User: The target is bacterial glucose 1-dehydrogenase II, possibly just one domain of it. The site is a largely nonpolar stretch of strands, with a neighbouring helix and loops.

Target sequence: MSFKNKTIIITGGASGIGKATVEKFCHLGANVVIADLSDHGQQLSDSLNTAGHKTLFFKINVASEDENKALIEKTLQHFGGLDIIFANAGIAQDGSIDQLDFAHWKRLIDINLSAVYLLDKYAIEYWLKENKAGVIVNCGSIHSWVGKSGLTAYSASKKGGVNY

Starting nanobody: QVQLVEYGGGSVQAGGYLRLSCVASGSNLEEMLVGWYRQAPGKERELVASILLDIVTNYADSVKGRFTISRDNAKNTVYLQMNSLKPEDTAVYYCAAYSLVNLGSYYWGQGTQVTVSS

Modelled complex:
């Protein structure tokens, strides 16, 4: 299987595109950490493990620094490594920007920007410390607010530094 | 040896359409994050669309609703269907693939010219 012995964290993995991505990587033989605020992620993990896949659910608010650090640490404890992060979590805007009060707009921007930074920070720290290569795939929808989005990849290596 | 080759470029009138193909050899595109990039004269190369696992796609705002990325794993090929073409879409289009299995490996095609005349 293409991803045998690869460990992948998928944020927002309990629903939507995140859930479909979890299921696909499981089918390809990966170890998958389902990182989501929703407890539905536990039911998904249990179901996949019963089917013979290797998953772990980690309940997380992706805007929390401590919880992002704990996510990386728990992944390393459970699977022994980390290769890929699929950063899919964020909160969606459910109205037009001209109808949001400033406090709501600020929360959306802070959460989405913080989630990208924090997950990247602790994953890259691990890869550099261990002199390992790793990949972050960003699949966020924050472009409607800050004009940037995409399905992009980065790599990290101690000898080459962080490659973006 | 992974190689990517783009096909389907050419010249069309504004409002027309083209379909680009990126054919891979030496590796399985299913294992890769695949994107279409473009570079117009005097501009920086920009991401146009990307696809992972035939289920995760993303588009630049300037092409949303007009361009569609898709893949055929049996043919090891990624497509870019370009509809409602505008003169501002004129560029060299490149296929690029980033391996998720062989980390640090990133491959580019040679590019194909797309010219949209008004």
């Amino acid at each position: 299987m293409s991803f045998k012995n690869k460990t992948i964290i998928i944020t927002g993995g309990a629903s939507g595109i995140g859930k479909a991505t979890v299921e696909k990587f499981c089918h390809l033989g990966a170890n998958v950490v389902i990182a989501d605020l929703s407890d539905h992620g536990q039911q998904l993990s249990d179901s996949l493990n019963t089917a013979g896949h290797k998953t772990l659910f980690f309940k997380i608010n992706v805007a929390s620094e401590d919880e992002n650090k704990a996510l990386i640490e728990k992944t390393l404890q459970h699977f022994g490594g980390l290769d890929i992060i699929f950063a899919n979590a964020g909160i969606a805007q459910d109205g037009s920007i001209d109808q949001l009060d400033f406090a709501h707009w600020k929360r959306l921007i802070d959460i989405n920007l913080s989630a990208v930074y924090l997950l990247d920070k602790y994953a890259i720290e691990y890869w550099l410390k261990e002199n390992k290569a790793g990949v972050i795939v960003n699949c966020g929808s924050i472009h409607s607010w800050v004009g940037k989005s995409g399905l992009t990849a980065y790599s990290a290596s101690k000898k080459g530094g962080v490659n973006y | 040896q992974v190689q990517l080759v783009e096909y389907g470029g050419g010249s069309v009138q504004a409002g027309g359409y083209l379909r680009l193909s990126c054919v891979a050899s030496g590796s399985n595109l299913e294992e890769m994050l695949v994107g279409w990039y473009r570079q117009a004269p005097g501009k920086e190369r920009e991401l146009v669309a990307s696809i992972l696992l035939d289920i995760v796609t993303n588009y630049a705002d300037s092409v949303k609703g007009r361009f569609t990325i898709s893949r055929d794993n049996a043919k090891n090929t990624v497509y870019l269907q370009m509809n409602s073409l505008k003169p501002e879409d004129t560029a060299v289009y490149y296929c690029a693939a980033y391996s998720l299995v062989n980390l640090g490996s990133y491959y580019w095609g040679q590019g194909t010219q797309v010219t949209v005349s008004s």

How does the nanobody sit there?

Reply: Its CDR2 lies against the helix and nearby strands, while CDR1 and CDR3 reach the strands and the target's N-terminus. All structures and outcomes here are computed, not measured. Numbering runs sequentially along each chain, without an antibody scheme. Each mutant is made from, and compared with, the best design so far, called the incumbent.

User: What do E31R and L33G do together in CDR1?

Reply: Predicted affinity falls sharply. In the incumbent, Glu31 hydrogen-bonds to target Ser2, and Leu33 rests on target Leu151, Thr152 and Ala153. The mutant cannot be placed reliably. Glycine probably leaves a gap, but neither mutation is isolated.

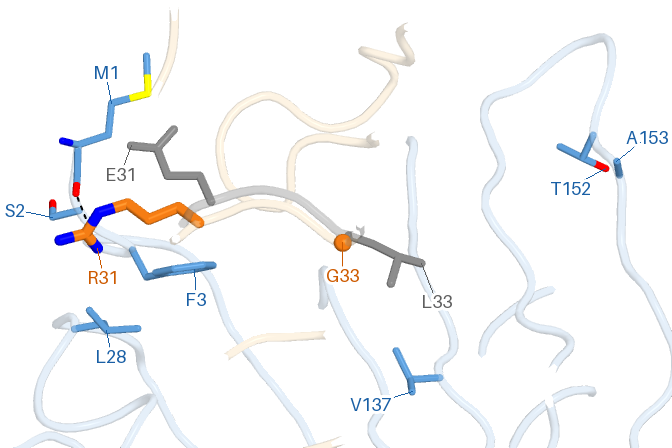
E31R and L33G near target Ser2, Phe3, Thr152 and Ala153, with old side chains gray, new ones orange and target residues blue. The close-ups each come from a single predicted structure, whose polar contacts are dashed; the text follows the consensus of the predictions, so the two can differ.

User: And E31T alone?

Reply: Computed binding is essentially unchanged, so the starting design stays. Threonine trades the bond to target Ser2 for contact with target Phe3, while binder Asn58 gains a hydrogen bond to the target's Gly150 backbone. The glutamate appears dispensable.

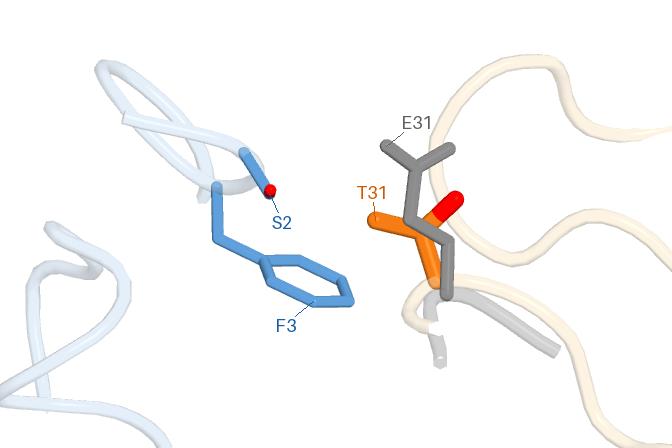
E31T beside target Ser2 and Phe3.

User: What about L33D?

Reply: This mutant is far inferior by the score and has no dependable pose. Aspartate puts a charge where leucine meets target Leu151, Thr152 and Ala153, and shedding its water there is probably costly.

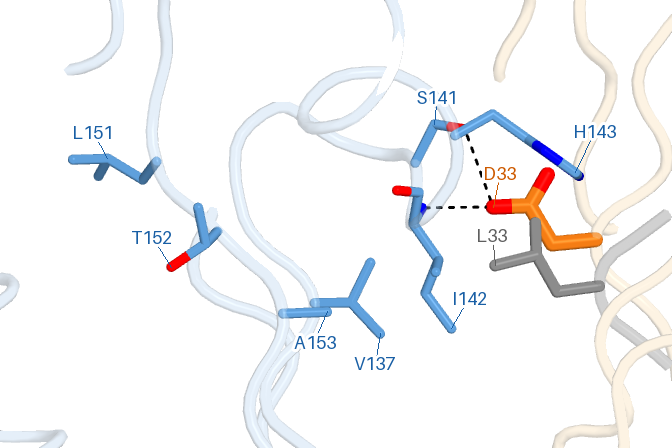
L33D with target Val137, Leu151, Thr152 and Ala153.

User: How about E31T with I55F in CDR2?

Reply: Predicted affinity rises, and both mutations are carried forward. Binder Ile55 touches only Ala20 of the target helix, whereas phenylalanine spans Ala20, Thr21 and Lys24. Thr31 again meets target Phe3, and binder Ser50 loses its hydrogen bond to the target's Leu151 backbone. Since E31T alone is neutral, the ring's wider coverage likely supplies the gain.

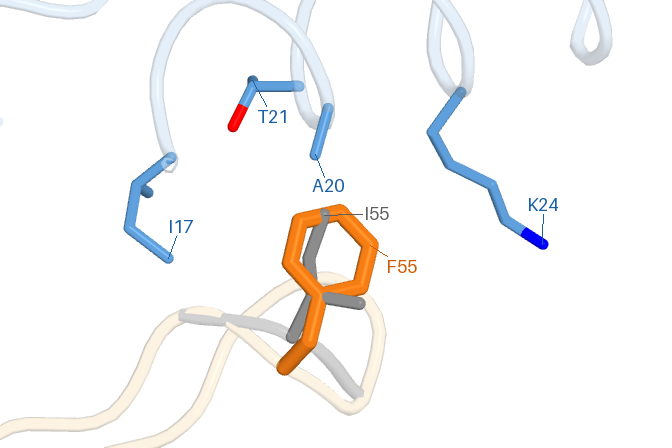
I55F with target Ala20, Thr21 and Lys24.

User: What does Y98F do in CDR3?

Reply: Computed binding goes up, making this the incumbent. Without its hydroxyl, the ring keeps target Val135 and Ala153 and exchanges target Tyr164 for Tyr154. Binder Glu30 also gains a hydrogen bond to target Ser2, and binder Val101 settles against target Lys6. The benefit may come from these small adjustments together.

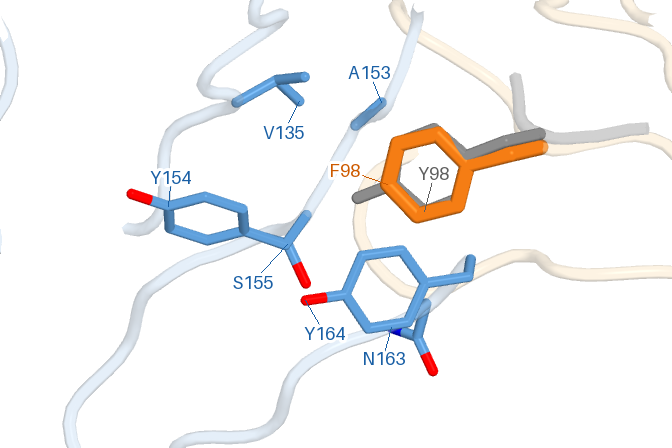
Y98F among target Val135, Ala153, Tyr154 and Tyr164.

User: And L103P, in the same loop?

Reply: The mutant is superior by the score, so proline is kept. It touches target Ala133, Gly134 and Val135 just as leucine does, so contacts don't explain the gain. Proline restricts the backbone and may hold CDR3 in a suitable shape.

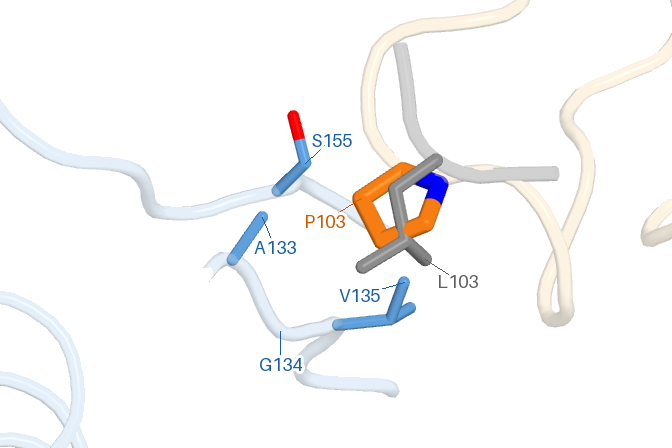
L103P beside target Ala133, Gly134 and Val135.

User: What happens with V56I?

Reply: Predicted affinity holds steady, and valine stays. Both side chains reach from CDR2 to target Phe86 and Leu151. Isoleucine's extra carbon also brings it against target Ile17, without evident benefit.

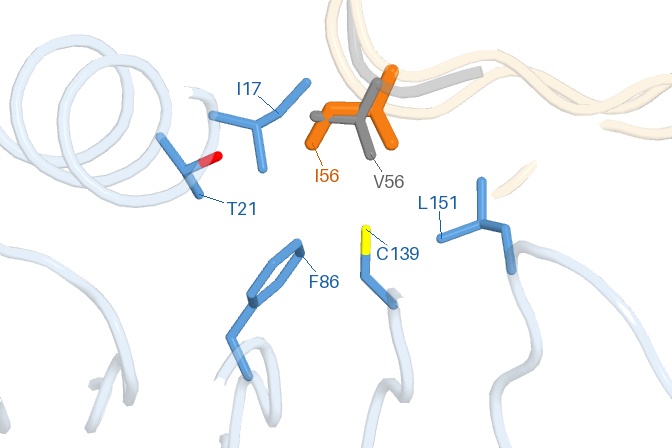
V56I with target Ile17, Phe86 and Leu151.

User: What about L29I?

Reply: It ties by the score and is not kept. Neither side chain at this CDR1 position holds a target contact. Elsewhere, gains such as binder Leu100 meeting target Ile84 may offset binder Pro103 leaving target Ala133 and Gly134.

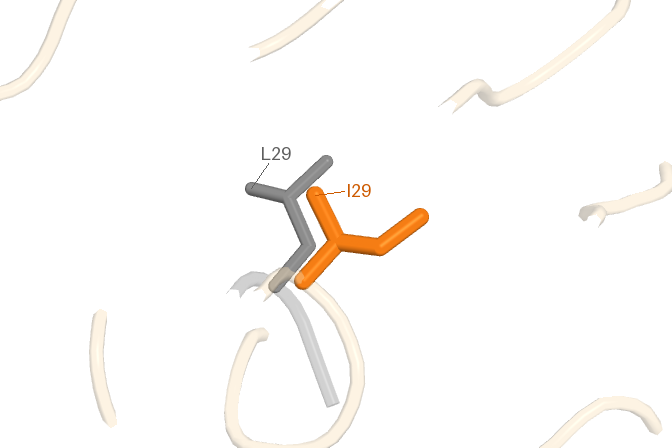
L29I, with no target residue close enough to draw.

User: How does L33I fare?

Reply: Computed binding stays about level, and leucine remains. Isoleucine leaves target Leu151, Thr152 and Ala153 for Val137, which binder Leu100 stops touching. Set beside the aspartate and glycine mutants, this suggests that nonpolar bulk matters more here than the exact partners.

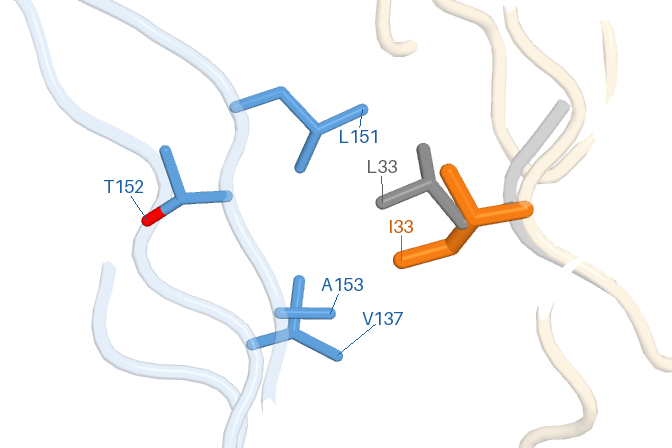
L33I with target Val137, Leu151, Thr152 and Ala153.

User: And N28P?

Reply: There is no real change in predicted affinity, so the incumbent stands. Binder Asn28 only grazes target Ser2, and proline makes no lasting contact. This part of CDR1 seems peripheral.

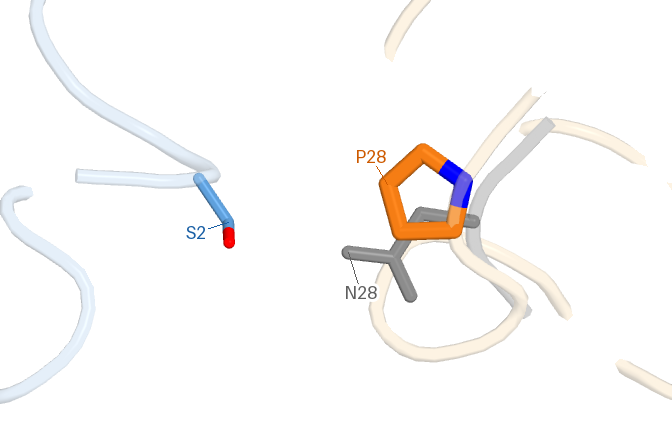
N28P near target Ser2.

User: What does L53N do in CDR2?

Reply: Computed binding goes down steeply. Leucine lies across Thr21, Lys24 and Phe25 of the target helix, while asparagine retains only Lys24. Binder Asn58 and Leu100 also lose target Gly150 and Val137, respectively. An amide of similar size is probably too polar to replace leucine against the Phe25 ring.

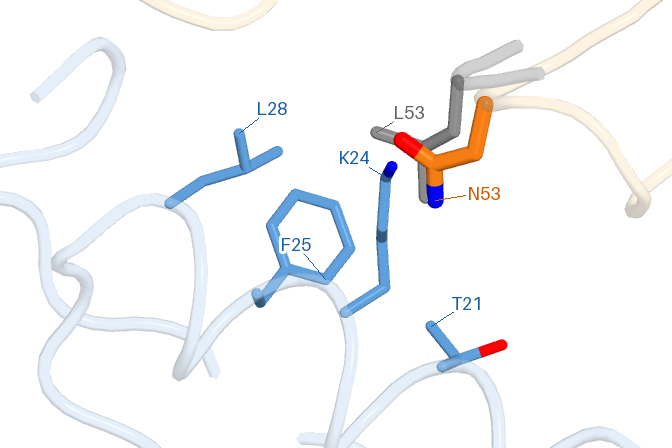
L53N with target Thr21, Lys24, Phe25 and Leu28.

User: What about T31V together with S99L?

Reply: The pair is much inferior by the score. Binder Thr31 touches target Ser2 and Phe3, but valine keeps only Phe3. Binder position 99 merely brushes target Val135 as either serine or leucine. Among other shifts, binder Leu100 loses target Val137 and binder Pro103 loses target Gly134. CDR3 may be displaced, though the loss cannot be assigned to either mutation.

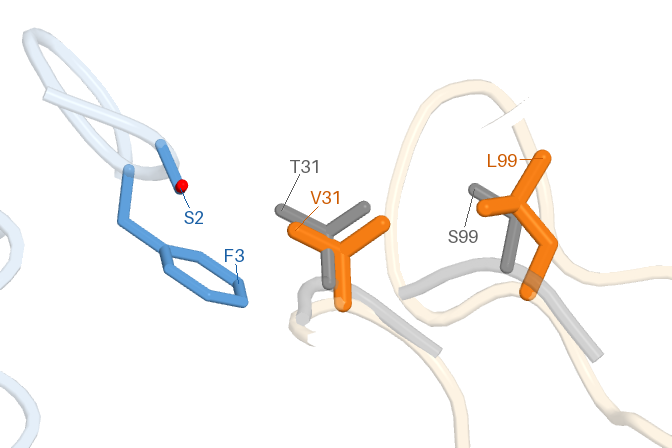
T31V and S99L, shown with target Ser2 and Phe3.

User: And S50T?

Reply: Predicted affinity is about the same, and serine stays. In the incumbent, Ser50 again hydrogen-bonds to the target's Leu151 backbone, whereas threonine hardly reaches that residue. The bond appears to contribute little.

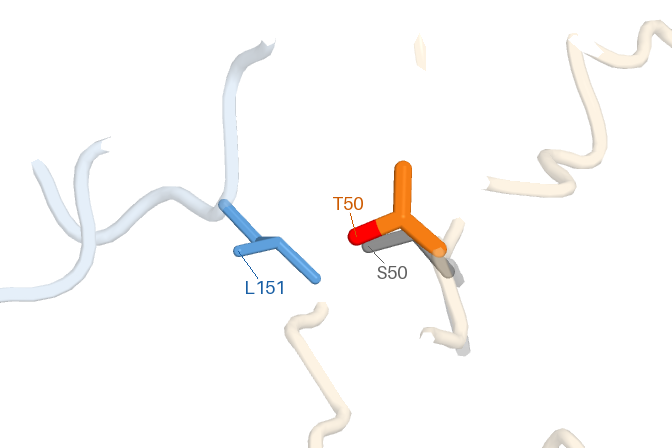
S50T beside target Leu151.

User: How does L100F turn out?

Reply: Predicted affinity falls a long way. Leucine meets target Phe3 and Val137, and phenylalanine adds Ile84 and Val135. Binder Val56 and Tyr106 gain contacts too, but binder Pro103 comes away from target Ala133 and Gly134. The neutral L29I mutant shares that loss, so contacts alone don't explain this result. The rigid ring may crowd a space that fits leucine.

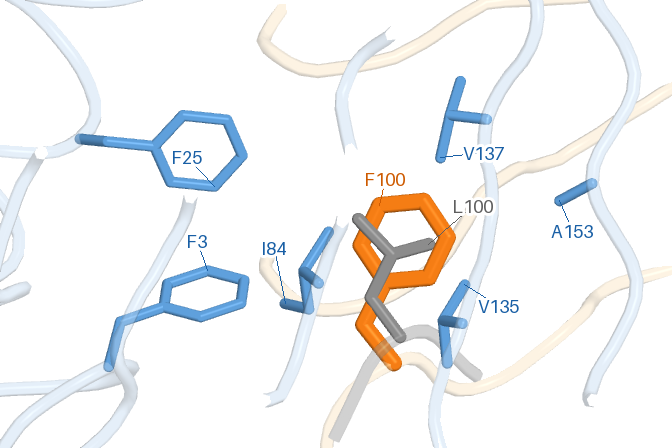
L100F among target Phe3, Ile84, Val135 and Val137.

User: What do T31W and F55S do together?

Reply: Computed binding goes far down. Tryptophan keeps target Ser2 and Phe3 and adds Leu28. Serine only skims target Lys24, where binder Phe55 covers Ala20, Thr21 and Lys24. Binder Glu30, Val56 and Leu100 also lose contacts. Uncovering the helix is a plausible cause, but tryptophan's bulk could contribute.

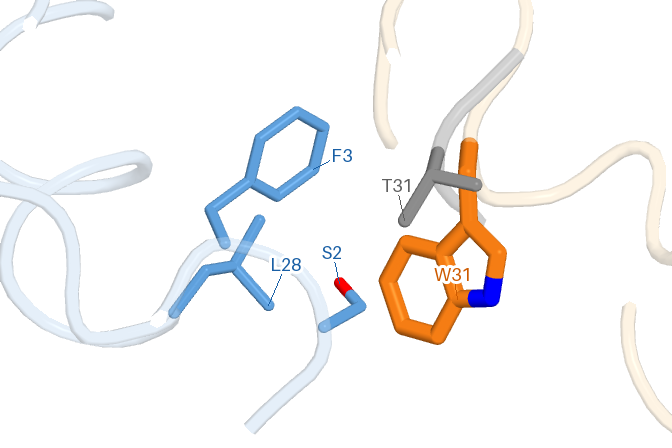
T31W with target Ser2, Phe3 and Leu28.

User: What happens with F98Y?

Reply: The mutant is level by the score, so phenylalanine stays. Both rings contact target Val135, Ala153 and Tyr154, and tyrosine replaces packing against target Ser155 with hydrogen bonds to its side chain and backbone. These may only repay the cost of taking the hydroxyl out of water. Phenylalanine's earlier advantage does not recur with binder Pro103 present, so it may depend on context.

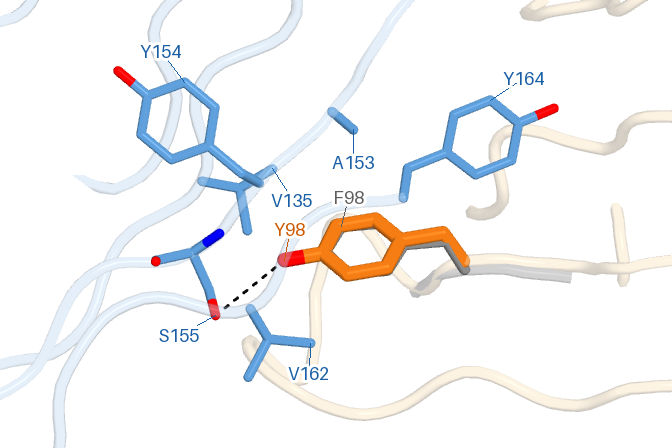
F98Y with target Val135, Ala153, Tyr154 and Ser155.

User: And L52N?

Reply: Predicted affinity falls heavily, and no trustworthy pose emerges. Binder Leu52 sits against target Phe86. Asparagine probably cannot satisfy its polar groups against that aromatic surface.

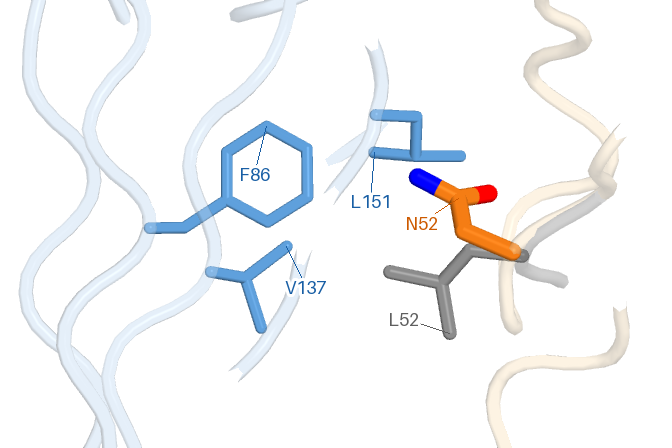
L52N laid onto the earlier design's pose, with target Phe86, Val137 and Leu151.

User: What about combining L33I and V56I?

Reply: Computed binding hardly moves, and neither is adopted. As in the single mutants, Ile33 shifts from target Leu151, Thr152 and Ala153 to Val137, and Ile56 adds target Ile17. Binder Leu100 loses target Val137, while binder Tyr106 gains target Val162.

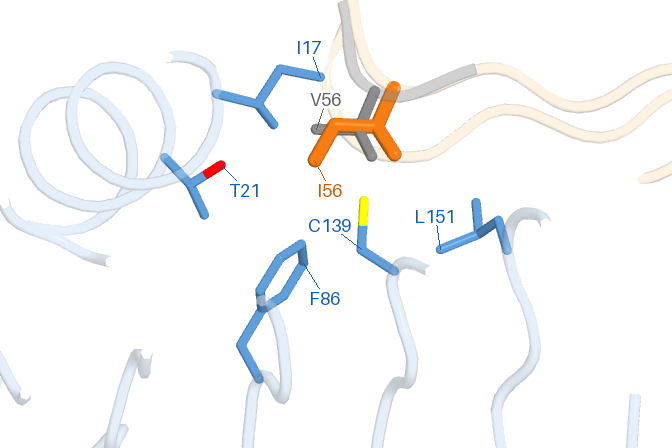
V56I with target Ile17, Thr21, Phe86 and Leu151.

User: Which design is best overall?

Reply: The incumbent carrying E31T, I55F, Y98F and L103P. It is far superior to the start by the score, and its interface is predicted with confidence.

Final sequence: QVQLVEYGGGSVQAGGYLRLSCVASGSNLETMLVGWYRQAPGKERELVASILLDFVTNYADSVKGRFTISRDNAKNTVYLQMNSLKPEDTAVYYCAAFSLVNPGSYYWGQGTQVTVSS

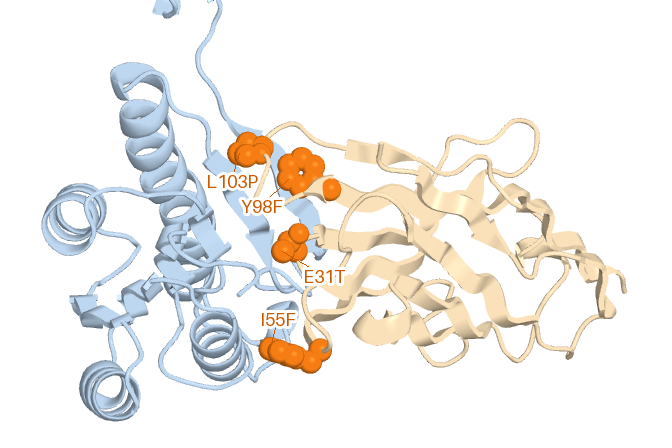
The whole final complex, with the target pale blue, the binder pale orange and the side chains of E31T, I55F, Y98F and L103P as orange spheres.

User: What does this target want from a binder?

Reply: The predictions favor well-fitted nonpolar side chains over added hydrogen bonds. In CDR2, that means Leu52 on target Phe86, Leu53 and Phe55 along the target helix, and valine or isoleucine at 56. In CDR1, leucine or isoleucine suits position 33, while 31 accepts threonine or glutamate. In CDR3, they favor an aromatic ring at 98, leucine at 100 and proline at 103.

They disfavor polar or charged replacements at binder positions 33, 52 and 53, and phenylalanine at 100, despite its extra contacts. Shrinking 33 or 55 and enlarging 99 also look risky, although that evidence comes only from paired mutations.